# Reading mutations at a nanobody's interface with TsaE

The starting design is a nanobody that sets all three CDR loops against TsaE, a tRNA threonylcarbamoyladenosine biosynthesis protein from Cytophagales.

Target sequence: MKTITCGDIEDLPKAAKEVVSFCRDLPVWIFQGEMGAGKTTLIKAIAKEFGVGDIVSSPSFSIVNEYHNDGGETFYHCDFYRIKEQDEVLEIGVDEYIYSGKYCWLEWAENIPDYLPEEFYLIRISVNENDGREMSIKKF

Starting nanobody: QLQLVESGGGLVQAGGSMRLSCAASGTIRNLWMGWHRQAPGKQRELVAKILAVFTTYDDSVKGRFTISRDNTKNTVYLQMNSLKVEDTAVYYCAAKEKLQREWSYWGQGTQVTVSS

All structures here are computed, and each effect reflects a model's rating of the predicted interface, with nothing measured. Residues are numbered sequentially along each chain, without an antibody scheme.

In CDR1, Arg29 and Asn30 hydrogen-bond to the target's Glu118, while Trp32 lies against its Pro113 and hydrogen-bonds to its Asp114. CDR2, from Leu51 to Phe54, covers a largely nonpolar target patch that includes Pro113, Leu116, Phe120, Leu122 and Phe140. In CDR3, Lys98 and Leu99 gather around target Asp114. Each variant is made from and compared with the incumbent, the best design so far.

## p.Ala52Asp

What happens when a small CDR2 alanine becomes aspartate? The mutation is predicted to be severely damaging. Ala52 rests against target Phe120, whereas the variant cannot be placed reliably on the target. A likely reason is the cost of stripping water from a carboxylate beside a nonpolar ring.

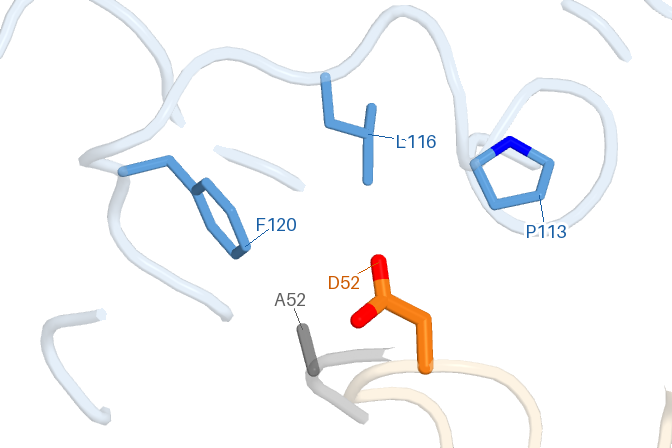
The p.Ala52Asp site, with the old side chain gray, the new one orange, and target Pro113, Leu116 and Phe120 blue. Only one of the repeated predictions is pictured each time, with dashes for its possible hydrogen bonds; the text counts only contacts that most of the models share.

## p.Leu99Ile

Does it matter if the CDR3 leucine becomes its isomer? The variant is a poorer predicted binder. Isoleucine keeps the backbone hydrogen bond and packing with target Asp114 but loses leucine's contact with target Tyr115. Branching nearer the backbone may suit that ring less well.

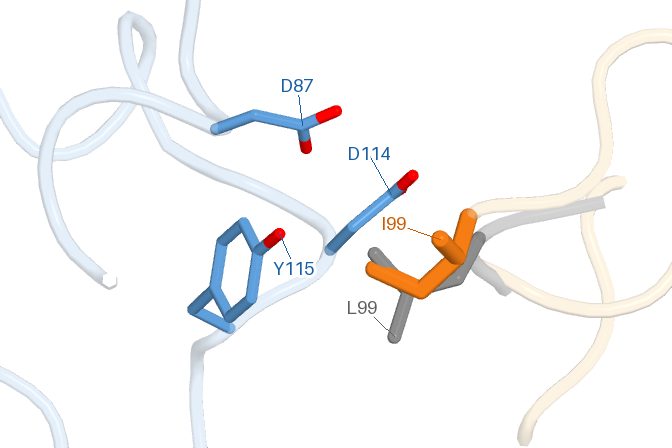
The p.Leu99Ile mutation beside target Asp87, Asp114 and Tyr115.

## p.Leu99Arg

How does a long, positively charged arginine fare there? It is predicted to be helpful, and this variant becomes the incumbent. Arg99 preserves leucine's contacts with target Asp114 and Tyr115, adding a salt bridge to target Asp95 and a hydrogen bond to the Asp114 backbone. Its hydrocarbon stem apparently does leucine's job while its charged tip reaches an acidic partner.

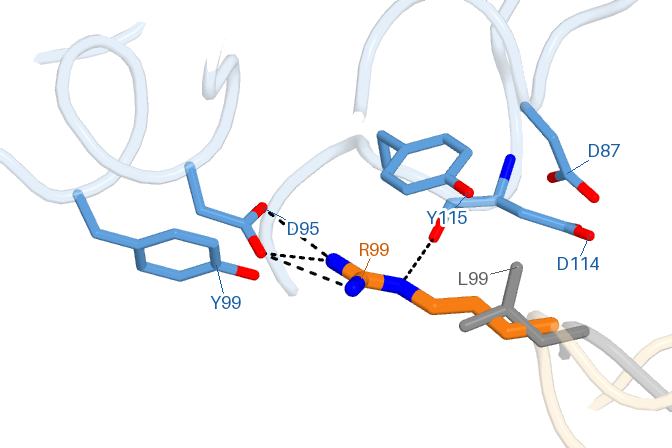
The p.Leu99Arg mutation among target Asp87, Asp95, Tyr99, Asp114 and Tyr115.

## p.Arg99Tyr

What if that arginine becomes an aromatic tyrosine? The variant scores far below the incumbent. Tyrosine cannot form arginine's salt bridge to target Asp95, which may contribute, but the model offers no dependable complex in which to inspect new contacts.

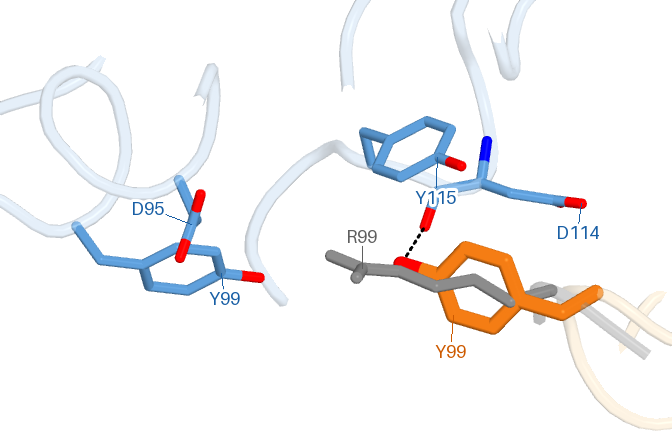
The binder's p.Arg99Tyr site with target Asp95, Tyr99, Asp114 and Tyr115.

## p.Arg99Met

How does methionine, flexible but uncharged, compare with arginine? By the model, this variant is much less likely to bind. Met99 still touches target Asp114 and Tyr115 and keeps its own backbone hydrogen bond. The salt bridge to target Asp95 and the bond to the Asp114 backbone vanish, suggesting that packing cannot replace arginine's polar tip.

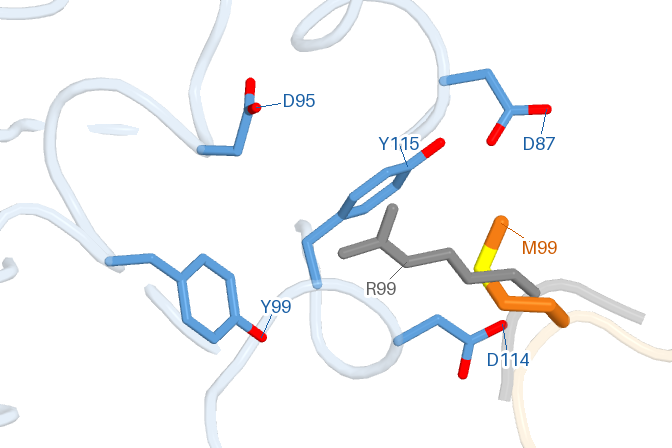
The p.Arg99Met mutation near target Asp95, Asp114 and Tyr115.

## p.Val53Pro

What does proline do in place of the CDR2 valine? It is predicted to be advantageous, and Pro53 joins Arg99 in the incumbent. Proline retains valine's contacts with target Leu122 and Phe140 and also meets Phe120. Elsewhere, binder Ala52 gains contact with target Phe140, and binder Arg29 forms a salt bridge with target Glu119. The compact ring may fit the aromatic patch more closely while restricting the loop to a suitable shape.

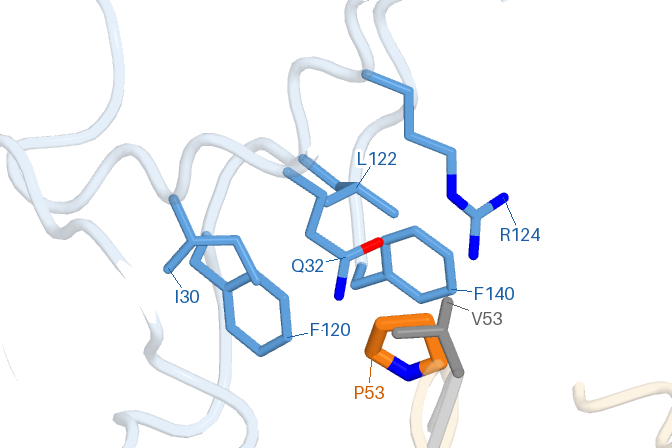
The p.Val53Pro mutation amid target residues including Phe120, Leu122 and Phe140.

## p.Lys98Trp

What follows from exchanging this CDR3 lysine for tryptophan? The mutation is predicted to be very harmful. Lys98 lies along target Asp114 and hydrogen-bonds to the backbone of target Leu116; with tryptophan, the model settles on no trustworthy arrangement. A broad, rigid ring probably cannot follow the slender lysine's path.

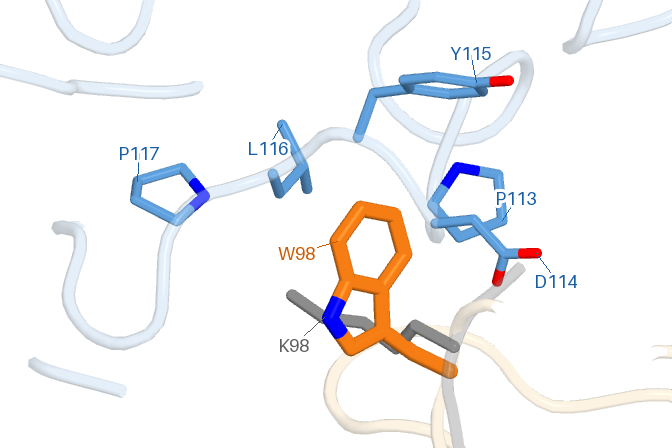
The p.Lys98Trp variant laid onto the earlier design's pose, with target Pro113 through Pro117.

## p.Phe54Trp

Does enlarging this CDR2 aromatic ring change anything? It is predicted to be tolerated, scoring about level with the incumbent, so Phe54 stays. Both rings touch target Glu110, Pro113 and Leu116, but tryptophan trades target Ala109 for Ile30. The binder also loses the links from Arg29 to target Glu119 and from Ala52 to target Phe140. The site seems to accommodate either ring.

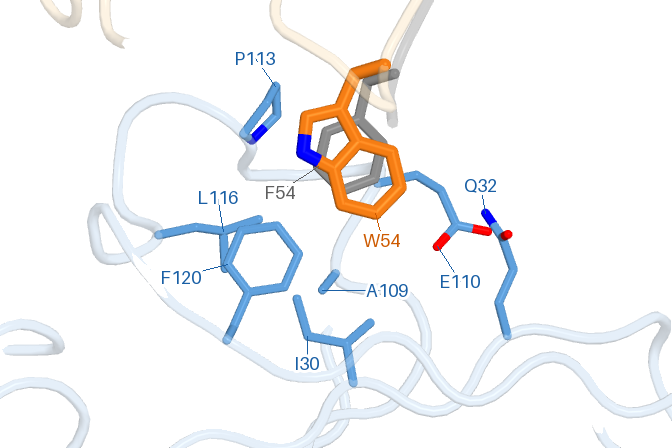
The p.Phe54Trp mutation near target Ile30, Ala109, Glu110, Pro113 and Leu116.

## p.Arg99Tyr with Pro53 in place

How does tyrosine fare at position 99 now that CDR2 carries proline? The variant is again a far poorer predicted binder. This time the contacts can be read: tyrosine keeps the hydrogen bonding to target Asp114 and the contact with Tyr115. The salt bridge to target Asp95 disappears, as does that between binder Arg29 and target Glu119, pointing to charge pairing as the missing ingredient.

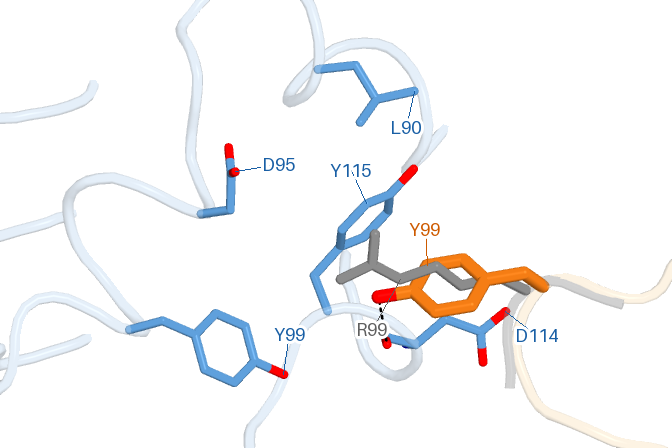
The binder's p.Arg99Tyr site with target Leu90, Asp95, Tyr99, Asp114 and Tyr115.

## p.Trp32Ile and p.Arg99Tyr

What if the same tyrosine comes with isoleucine in CDR1? The pair is predicted to be highly damaging, leaving the nanobody's placement uncertain. Isoleucine lacks the ring and hydrogen-bond donor that Trp32 presents to target Pro113 and Asp114. However, p.Arg99Tyr already scores far lower alone, so the CDR1 mutation's share is unknown.

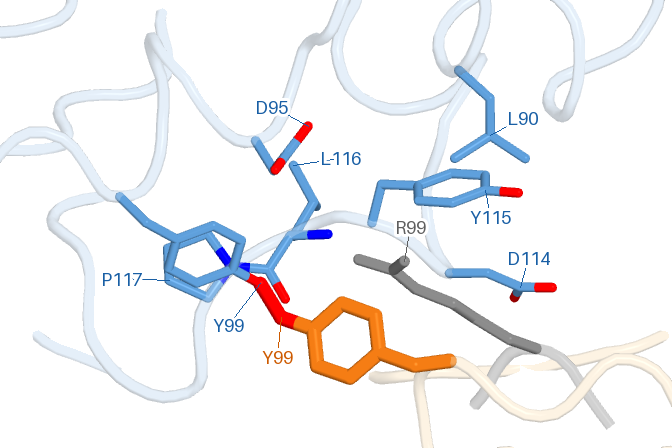
The p.Arg99Tyr mutation near target Asp95, Asp114, Tyr115, Leu116 and Pro117.

## p.Arg99Gly

What happens with no side chain at position 99? The glycine variant scores far below the incumbent. Of arginine's contacts, only the bond from the binder backbone to target Asp114 survives, and binder Ala52 also loses touch with target Phe140. That backbone bond appears insufficient alone, and glycine may loosen the loop as well.

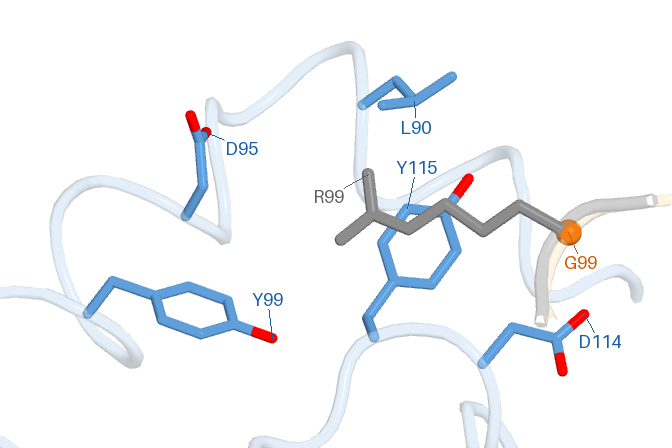
The p.Arg99Gly site facing target Asp95, Asp114 and Tyr115.

## p.Trp103Tyr

Does a smaller aromatic ring later in CDR3 make a difference? The mutation is predicted to be harmless but brings no clear gain, so Trp103 remains. Neither residue contacts the target consistently. The salt bridge from binder Arg29 to target Glu119 is lost, which suggests that it matters little.

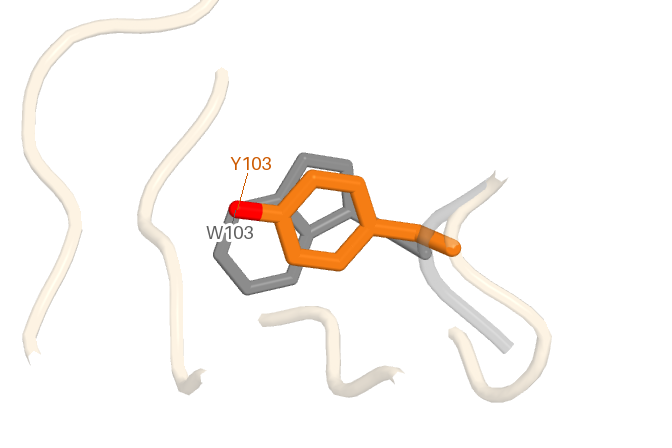
The p.Trp103Tyr site, with no target residue close enough to draw.

## p.Ala52Tyr and p.Arg99Ile

How do tyrosine in CDR2 and isoleucine in CDR3 behave together? The model finds this variant much less likely to bind and cannot position it with confidence. Tyrosine may crowd target Phe140 where alanine fits, and isoleucine cannot pair with target Asp95. Either mutation, or both, could be responsible.

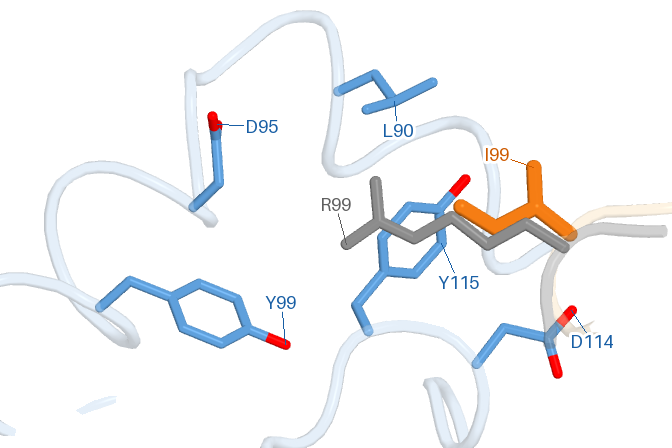
The p.Arg99Ile mutation beside target Asp95, Asp114 and Tyr115.

## p.Ala52Gly and p.Arg101Lys

What about trimming position 52 to glycine while swapping one basic CDR3 residue for another? The variant is a better predicted binder, and both mutations enter the incumbent. Gly52 only grazes target Phe140, against which alanine rests, and position 101 has no lasting target contact before or after. These contacts do not explain the gain, and neither mutation can be credited separately.

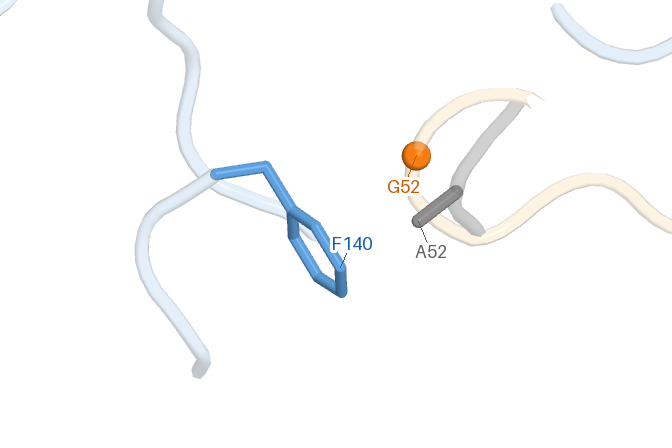
The p.Ala52Gly site next to target Phe140.

## p.Arg99Asn

How does a short, polar asparagine serve at position 99? It is predicted to be harmful. Asn99 still touches target Asp114 and bonds to it through the binder backbone, but loses the bond to that residue's backbone and the contacts with target Asp95 and Tyr115. It probably lacks both reach and charge. The contacts do not explain why the drop is milder than methionine's, though the incumbents differ.

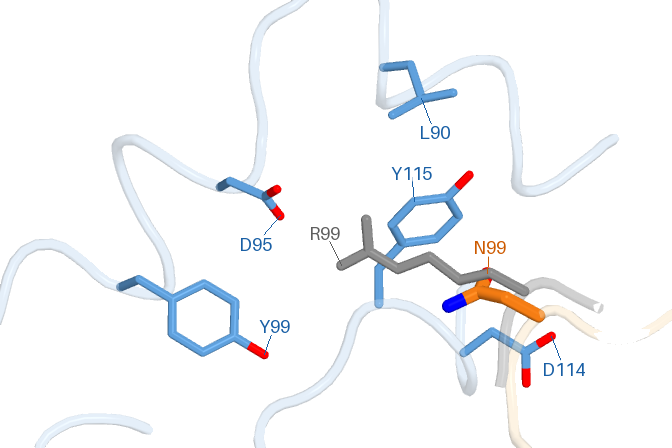
The p.Arg99Asn mutation near target Asp95, Asp114 and Tyr115.

## p.Gly52Ala and p.Arg99Lys

What if alanine returns to position 52 while lysine supplies the charge at 99? The variant scores below the incumbent, so neither mutation is kept. Ala52 brushes target Phe120 and Phe140, and binder Asn30 gains a hydrogen bond to target Glu118. Lys99 lies against target Asp114 and Tyr115 but misses both the Asp95 salt bridge and the bond to the Asp114 backbone. Positive charge alone may be insufficient, although the accompanying alanine prevents a firm conclusion.

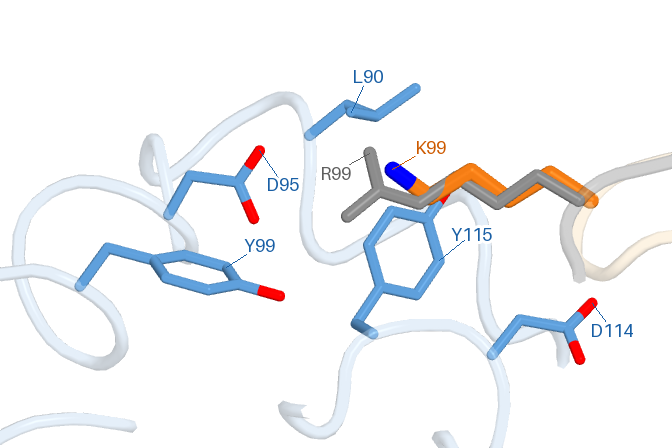
The p.Arg99Lys mutation beside target Asp95, Asp114 and Tyr115.

## The final design and what TsaE favors

The best design carries p.Ala52Gly, p.Val53Pro, p.Leu99Arg and p.Arg101Lys. It is a far better predicted binder than the starting nanobody, with a confidently modelled interface.

Final sequence: QLQLVESGGGLVQAGGSMRLSCAASGTIRNLWMGWHRQAPGKQRELVAKILGPFTTYDDSVKGRFTISRDNTKNTVYLQMNSLKVEDTAVYYCAAKEKRQKEWSYWGQGTQVTVSS

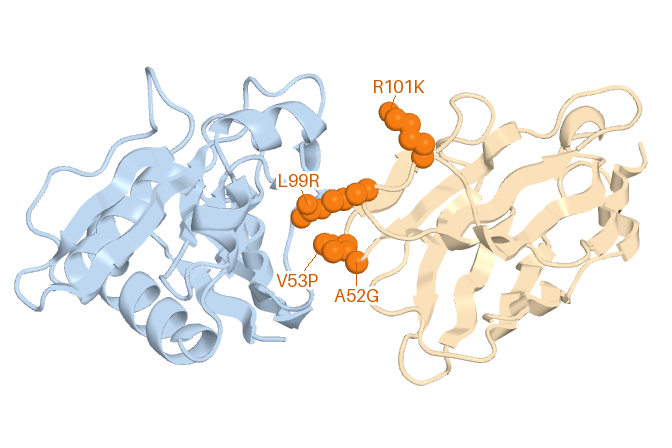
The whole final complex, with the target pale blue, the binder pale orange, and side chains that differ from the start as orange spheres.

The predictions favor a binder that matches both an acidic and a nonpolar region of TsaE. In CDR3, they prefer arginine at 99, which bridges to target Asp95 while engaging Asp114 and Tyr115, and a slender lysine at 98 reaching the backbone of target Leu116. In CDR2, they prefer proline at 53 against target Phe120, Leu122 and Phe140, and accept phenylalanine or tryptophan at 54. Binder Trp32 and Leu51 cover target Pro113, and binder Asn30 meets target Glu118, though none of these is tested alone.

Position 52 appears best kept small, while 101 and 103 make no regular contact and seem open to conservative changes. By these predictions, the things to avoid are aspartate at 52, a bulky ring at 98, and replacements at 99 that give up the salt bridge to target Asp95.